Client: The target is a DUF982 domain-containing protein from an unclassified Mesorhizobium, possibly just one domain of it: MNEGWFAKPVSIAVGFTGEIRNVSSARQAMIILDHHWPDEGTAKYVEARHSCLDVLHGTKAADIAREAFAAAAREARILVE

The starting design is a nanobody: QVQLQESGGGVVGPGGSLRLACAFSGRTDAIDFIAWFRQTPGEERDFVAAIERSTGSTSYGDFVEGRFTITRDNAKNTVNLQMNFLKPEDTADYYCAAIIFLSEVDAKFYWGQGTQVTVSS

This is the structural model for those sequences.
């Protein structure tokens, strides 16, 4: 199984306390997208999820999924810059 | 905390080999993975290889193409990267990182200082 390590984490604030998570791989990003995402109806959410799946299947570079995940997190207003 | 120090970088000709080492100390029982990344000037760091401390399971970046091998020596608290058939495009600073999971969705990286690999054309 491919972890899809990011060289630079994507920091997000999720949960009712706003705890900061340093999401460091496509596998971690998938868990967030599947179980902790605030709004699953956007095109950027869909693109991020697709990109992370491709990384887990070994068909996409992790950095591409990282960028897609960060863009979705920014749109959802949970990205910690 | 975890401290890391890379060694083994240098200058080689195309097709040559180098063996990098990452020595780590401190709270080593908490480490989940040791990984190698590389960076060329003006670029983001690229994933090279990782090894899971508990199982020895390994993974590699696509550009490795079977040329590099990551191994561990738990007795010496070191992880090595054997690099064979080196190409000019492998020229970079190579960094090791210790990765500790804080949760299933949160990880902490501790980075070494880097070691330069130069493959002259």
């Amino acid at each position: 199984m491919n972890e899809g390590w990011f060289a630079k984490p994507v920091s997000i604030a999720v949960g009712f306390t706003g705890e900061i998570r340093n999401v460091s791989s496509a596998r971690q990003a998938m868990i967030i997208l599947d179980h902790h995402w605030p709004d699953e109806g956007t095109a950027k959410y869909v693109e991020a999820r697709h990109s992370c799946l491709d990384v887990l299947h070994g068909t996409k570079a992790a950095d591409i999924a990282r960028e897609a995940f960060a863009a979705a997190a920014r749109e959802a207003r949970i990205l910690v810059e | 905390q975890v401290q890391l120090q890379e060694s083994g970088g240098g200058v080689v000709g195309p097709g040559g080999s180098l063996r990098l080492a990452c020595a780590f100390s401190g709270r080593t029982d908490a480490i989940d993975f040791i990984a190698w990344f590389r960076q060329t000037p003006g670029e983001e760091r690229d994933f090279v290889a990782a090894i899971e401390r508990s199982t020895g399971s390994t993974s590699y970046g696509d550009f490795v193409e079977g040329r590099f091998t990551i191994t561990r020596d738990n007795a010496k608290n070191t992880v090595n990267l054997q690099m064979n058939f080196l190409k000019p495009e492998d020229t970079a600073d190579y960094y090791c990182a210790a990765i500790i999971f804080l949760s299933e969705v949160d990880a902490k990286f501790y980075w070494g200082q880097g070691t330069q690999v130069t493959v002259s054309s």

How does it sit?

Consultant: Numbering runs sequentially along each chain, without an antibody scheme. The binder's Phe33 in CDR1, framework Phe47, and Ile99, Phe101 and Phe109 in CDR3 gather around the target's Trp5, in a loop near its N-terminus. Framework Phe37 meets target Phe6 and Ala7. CDR3 residues 104 to 107 lie against the target's strand at Arg21 and Asn22 and its helix at Ile31 and Ile32. The structures here are computed, so every effect on binding is a prediction rather than a measurement.

Client: What happens in the trial of I99P with D106N?

Consultant: Predicted binding is greatly reduced. Ile99 rests against target Trp5 and Asp106 hydrogen-bonds to the backbone of target Asn22, but the variant has no reliable placement. Proline may distort CDR3, though neither substitution is isolated. The starting design remains the incumbent, the best so far.

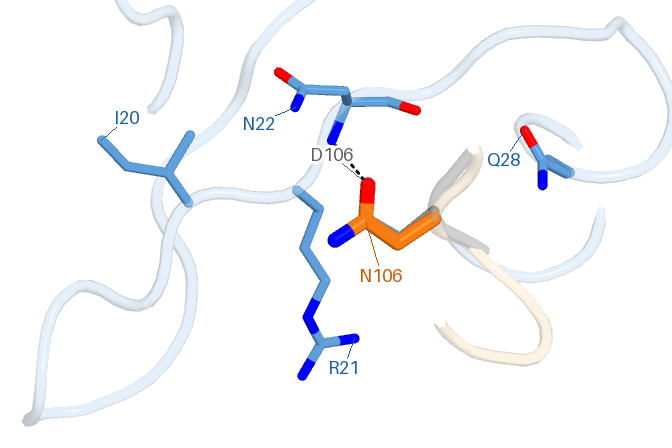
D106N beside target Arg21 and Asn22, with the old side chain gray, the new one orange and target residues blue. In every panel, a dashed line is a polar contact in that particular model; a bond that most other predictions lack is treated as absent in the text.

Client: And D29P with D106S?

Consultant: This pair is predicted to boost binding and becomes the incumbent. Ser106 keeps aspartate's contacts with target Arg21 and Asn22, including the hydrogen bond. Position 29, in CDR1, has no lasting target contact either way. Proline might stiffen that loop, or the smaller serine might fit better; the contacts don't decide it.

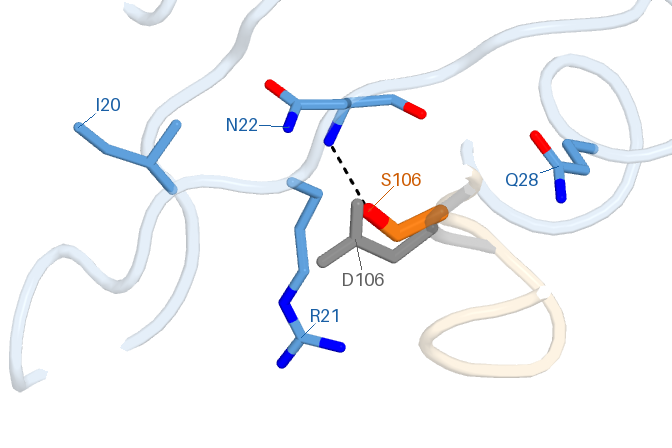
D106S near target Arg21, Asn22 and Gln28.

Client: What does F109Y do?

Consultant: It is expected to hurt. Tyrosine hydrogen-bonds to the backbone of target Phe6 and Ser24, but gives up phenylalanine's contact with Trp5, and binder Glu104 leaves target Ile31. The new bonds may not repay the cost of burying a hydroxyl. Phe109 stays.

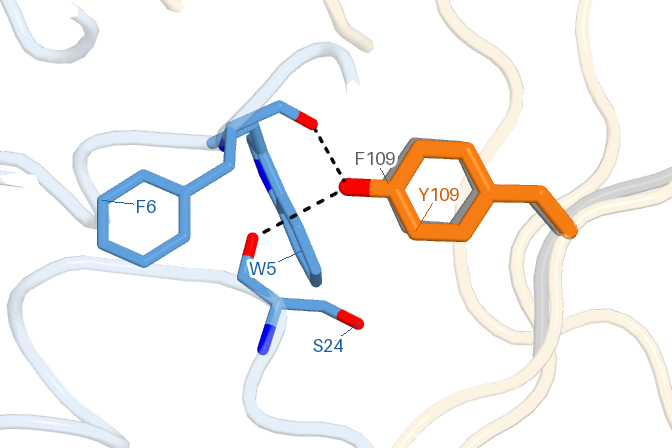
F109Y among target Trp5, Phe6 and Ser24.

Client: How about E104V?

Consultant: Predicted binding is reduced, so Glu104 is kept. Glutamate lies against Ile31 on the target's helix, whereas valine only grazes Ile31 and Gln28. The shorter side chain probably lacks the reach, despite being more hydrophobic.

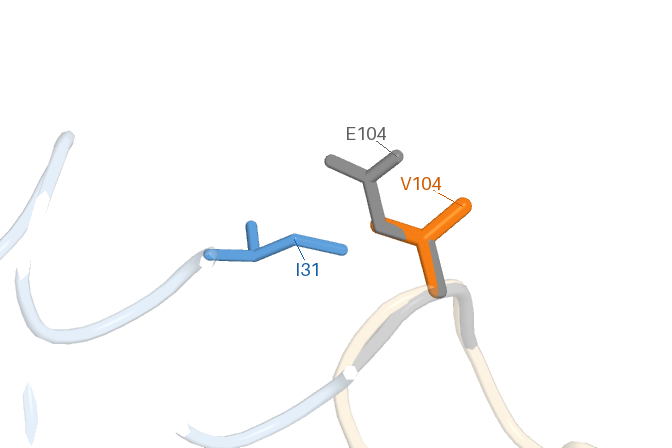
E104V next to target Ile31.

Client: What about F33W with F101L?

Consultant: Predicted binding is improved, and both join the incumbent. Trp33 retains the contact with target Trp5 and extends to Glu3. Leu101 only brushes Trp5 and Gln28, where phenylalanine sat against Trp5. The broader ring at 33 could explain the gain, but the two changes can't be credited separately.

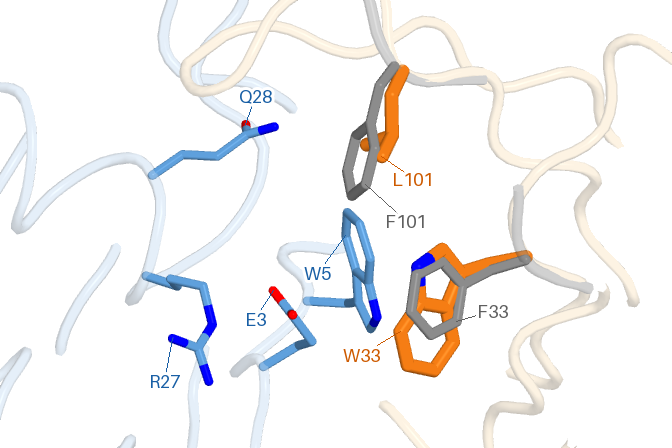
F33W and F101L around target Glu3, Trp5 and Gln28.

Client: How does V105Y fare?

Consultant: It is predicted to diminish binding sharply. Valine nestles against target Arg21, Ile31 and Ile32. Tyrosine keeps those partners, adds Gln28 and hydrogen-bonds to Arg21, while binder Ser106 loses touch with Arg21. The added contacts don't explain the drop; perhaps the ring crowds the space between strand and helix. Val105 stays.

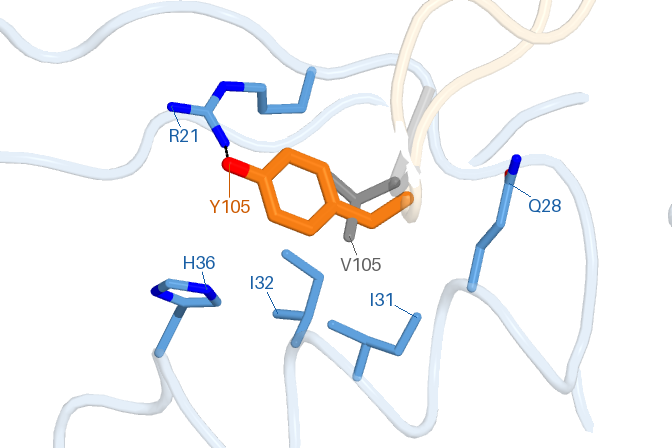
V105Y with target Arg21, Gln28, Ile31 and Ile32.

Client: And F109R?

Consultant: Arginine is expected to hurt and is not kept. It trades phenylalanine's nonpolar contacts with target Trp5 and Ser24 for hydrogen bonds to the backbone of Phe6, Ala7 and Ser24. As with tyrosine, a polar group seems a poor bargain here.

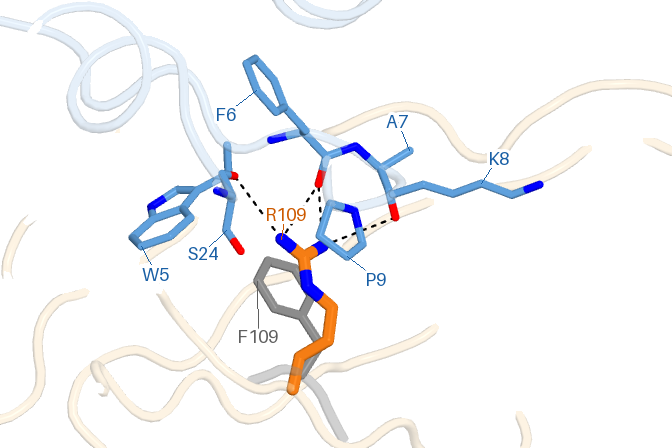
F109R beside target Trp5, Phe6, Ala7 and Ser24.

Client: What comes of S106Y?

Consultant: Predicted binding is heavily reduced. Serine touches target Arg21 and bonds to the Asn22 backbone, but with tyrosine the complex has no dependable arrangement. A ring is probably too bulky so close to the strand. Ser106 remains.

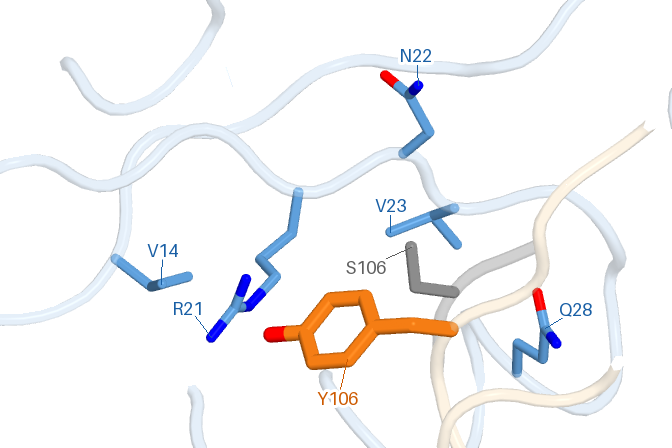
S106Y near target Arg21, Asn22 and Val23.

Client: What about I99Q with S103H?

Consultant: Together they are expected to hurt badly, and neither is kept. In the incumbent, Ile99 meets target Trp5 and Ser103 in CDR3 skims target Gln28; the variant can't be placed with confidence. Polar glutamine may suit Trp5 poorly, but histidine could also be responsible.

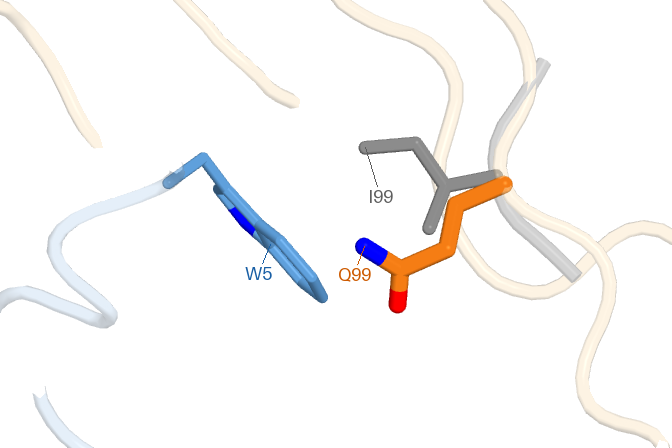
I99Q by target Trp5, with the variant laid onto the earlier design's pose.

Client: And S59G with S103D?

Consultant: Predicted binding is essentially unchanged, so the incumbent stands. In CDR2, Ser59 lightly touches target Met1 and Asn2, and glycine grazes only Asn2. Asp103 gains a salt bridge to target Arg21, while binder Ser106 swaps its bond to Asn22 for one from its backbone to Gln28. Gains and losses may cancel.

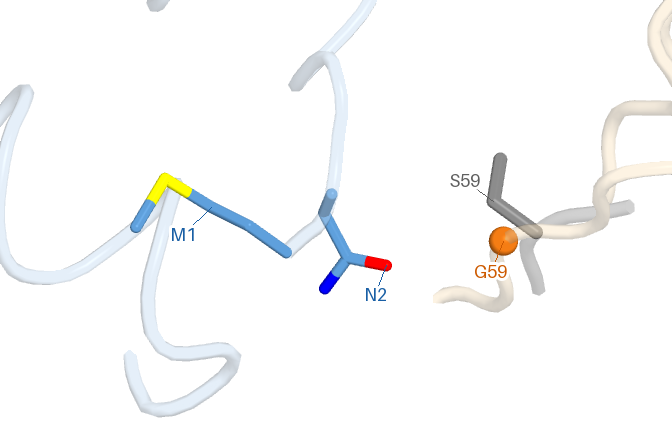
S59G near target Met1 and Asn2.

Client: What does S103T do?

Consultant: It is predicted to diminish binding greatly, so serine stays. Threonine makes only glancing contact with target Gln28, as serine does, and with Arg21. However, binder Ala107 loses its backbone hydrogen bond to target Asn22, and Ser106 leaves Arg21. Branching at 103 may shift the loop off the strand.

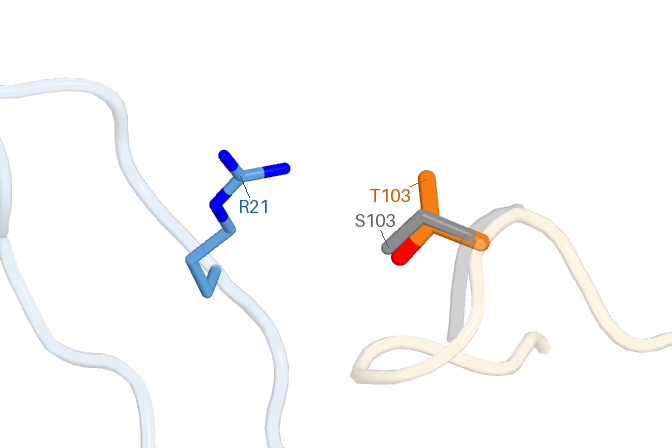
S103T beside target Arg21.

Client: How about F109L?

Consultant: Leucine is expected to help and enters the incumbent. It gives up phenylalanine's contact with target Trp5 and only skims Phe6, Ala7 and Ser24. Elsewhere, binder Phe37 gains Trp5, Ser59 bonds to the backbone of target Glu3, and framework Asp62 reaches target Thr59. A smaller nonpolar residue may let the whole binder settle closer. It also suggests that losing Trp5 is not, by itself, the trouble with tyrosine or arginine.

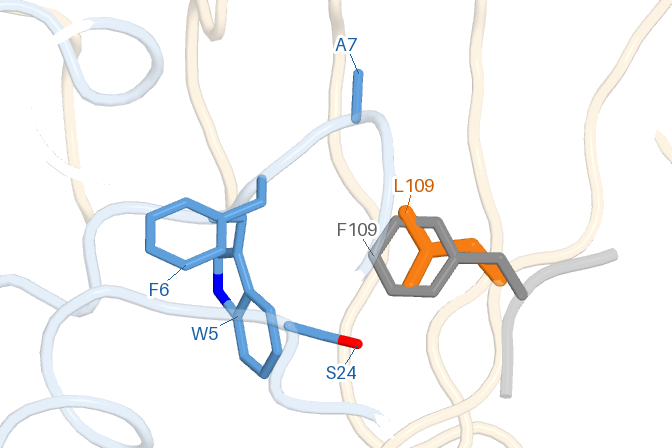
F109L among target Trp5, Phe6, Ala7 and Ser24.

Client: And I99V with V105E?

Consultant: Predicted binding is reduced, and both are dropped. Val99 still meets target Trp5. Glu105 keeps valine's partners, adding a salt bridge to target Arg21 and a hydrogen bond to His36. A charge beside target Ile31 and Ile32 may cost more than it earns, though the shorter residue at 99 could contribute.

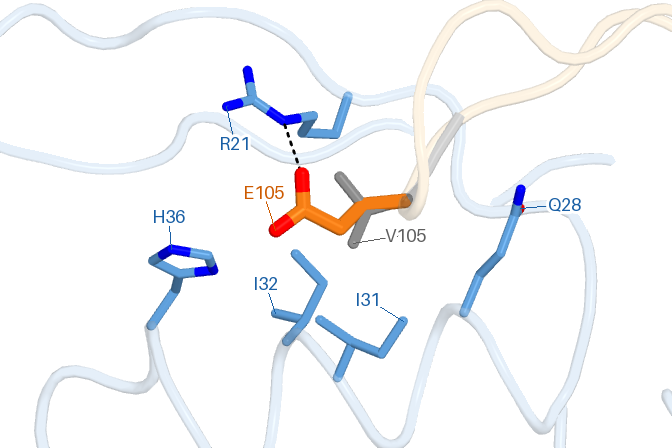
V105E with target Arg21, Ile31, Ile32 and His36.

Client: What happens with S106T?

Consultant: It is expected to hurt considerably, so Ser106 is retained. Threonine preserves serine's contact and hydrogen bond with target Asn22 and adds a bond from its backbone to Gln28, while binder Ser59 loosens against target Asn2. That hardly accounts for so large a drop; the extra methyl may be awkward beside the strand.

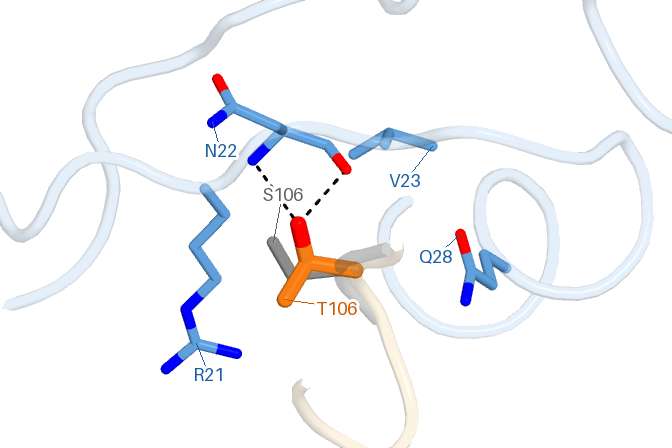
S106T near target Asn22 and Gln28.

Client: How does S59Y fare?

Consultant: Tyrosine is predicted to diminish binding and is not kept. Ser59 now hydrogen-bonds to target Asn2 and the Glu3 backbone. Tyrosine touches Met1 and Asn2 but bonds to the Met1 backbone instead, and binder Asp62 loses target Thr59, Lys60 and Ala61. The ring may prop this edge of the interface open.

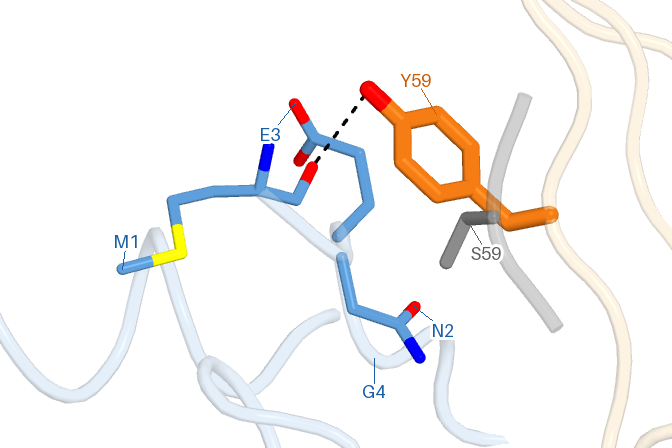
S59Y by target Met1, Asn2 and Glu3.

Client: What about V105T with A107L?

Consultant: Predicted binding is greatly reduced, leaving the incumbent in place. Val105 sits against target Arg21, Ile31 and Ile32, and the backbone of Ala107 bonds to Asn22 and Ser24. No trustworthy complex emerges for the variant. Either polarity at 105 or bulk at 107 could be the cause.

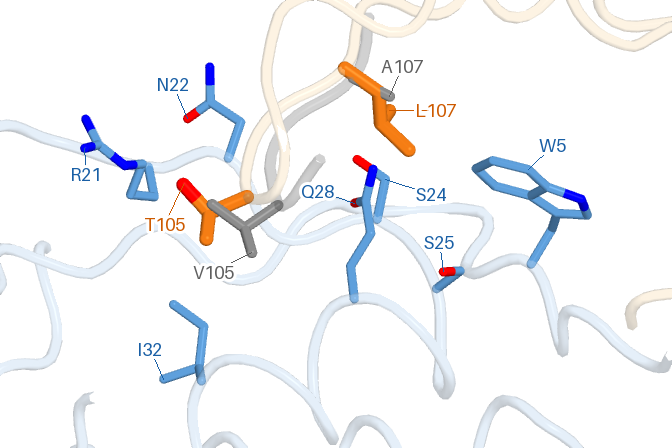
V105T and A107L near target Arg21, Asn22, Ser24 and Ile32, with the variant laid onto the earlier design's pose.

Client: And A107V alone?

Consultant: It is expected to hurt severely, so alanine stays. Again the binder has no reliable placement. Alanine's bonds to target Asn22 and Ser24 use its backbone, which must approach closely, and a larger side chain probably prevents that. Leucine could have the same difficulty.

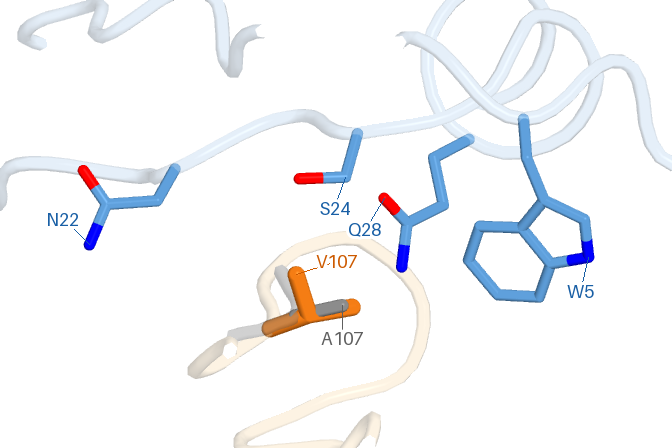
A107V among target Trp5, Asn22, Ser24 and Gln28.

Client: What does W33F with S106D do?

Consultant: Restoring these starting residues is predicted to diminish binding substantially, and neither is kept. Phe33 holds target Trp5 but loses Glu3. Asp106 keeps the Asn22 bond and touches Arg21. Binder Ser59 loses its bonds to target Asn2 and Glu3, and Asp62 leaves target Thr59. This supports Trp33 and Ser106 as a pair without showing which matters more.

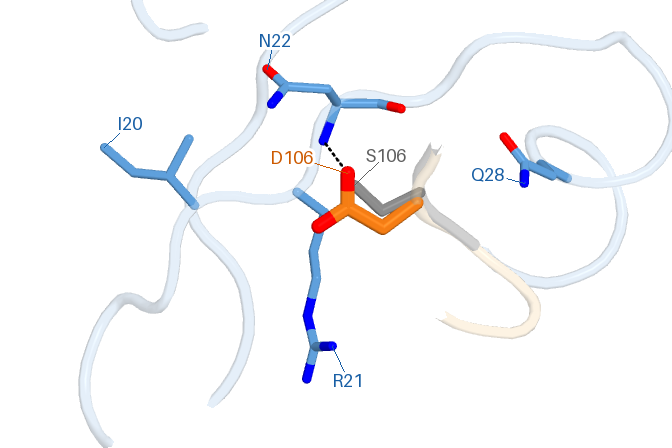
S106D beside target Arg21, Asn22 and Gln28.

Client: And A107V with L109T?

Consultant: Predicted binding is sharply reduced, and the incumbent stands. The variant's position is uncertain, so nothing can be traced in place of Ala107's bonds to target Asn22 and Ser24 or Leu109's light contacts. A107V does this alone, so we learn little about threonine at 109.

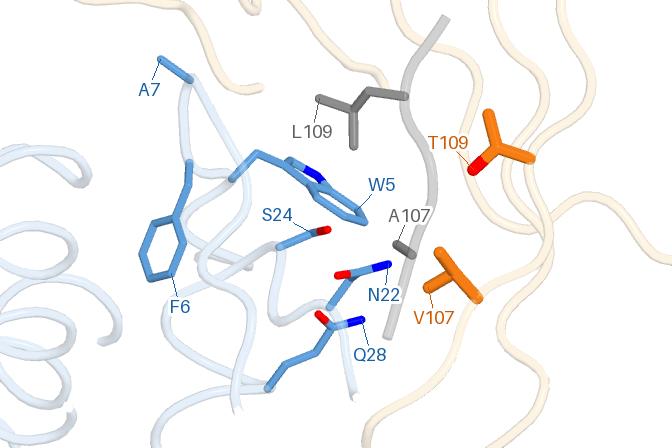
A107V and L109T near target Phe6, Ala7, Asn22 and Ser24.

Client: Which design is best overall?

Consultant: The one carrying D29P, F33W, F101L, D106S and F109L. Its interface is modeled with confidence, and its predicted binding is greatly improved over the start: QVQLQESGGGVVGPGGSLRLACAFSGRTPAIDWIAWFRQTPGEERDFVAAIERSTGSTSYGDFVEGRFTITRDNAKNTVNLQMNFLKPEDTADYYCAAIILLSEVSAKLYWGQGTQVTVSS

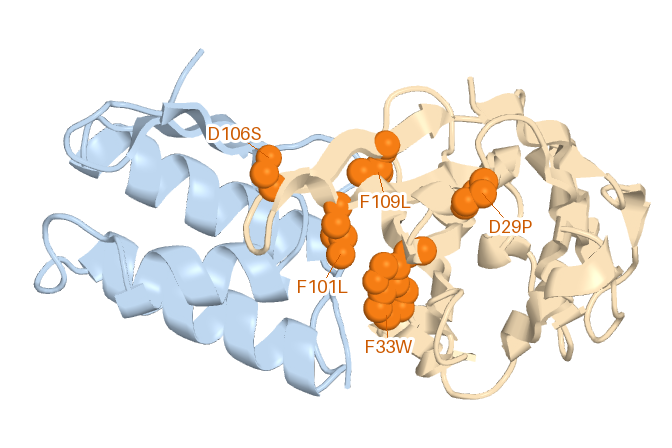
The final complex, with the target pale blue, the binder pale orange and side chains that differ from the start as orange spheres.

Client: So what does this target want from a binder?

Consultant: The predictions favor a nonpolar cradle for target Trp5, built from the binder's Trp33, Phe37, Phe47 and Ile99. Beside it, position 109 does best with leucine, ahead of phenylalanine and the more polar tyrosine or arginine.

Along the target's strand, they favor small CDR3 residues: compact, hydrophobic Val105 against Arg21, Ile31 and Ile32, then Ser106 and Ala107 hydrogen-bonding to the Asn22 backbone. Nearby, Glu104 is preferred to valine.

At the edges, the binder's small, polar Ser59 bonds to target Asn2 and Glu3, and Asp62 meets the target's loop from Thr59 to Ala61. Framework Glu44 forms a salt bridge with target Lys8 and Trp111 touches Ala7, though the trials leave the framework positions untested.

The predictions argue against rings at 59, 105 and 106, and against added branching at 103, 106 and 107. Extra hydrogen bonds or salt bridges are no assurance of better predicted binding, and close fit appears to matter more.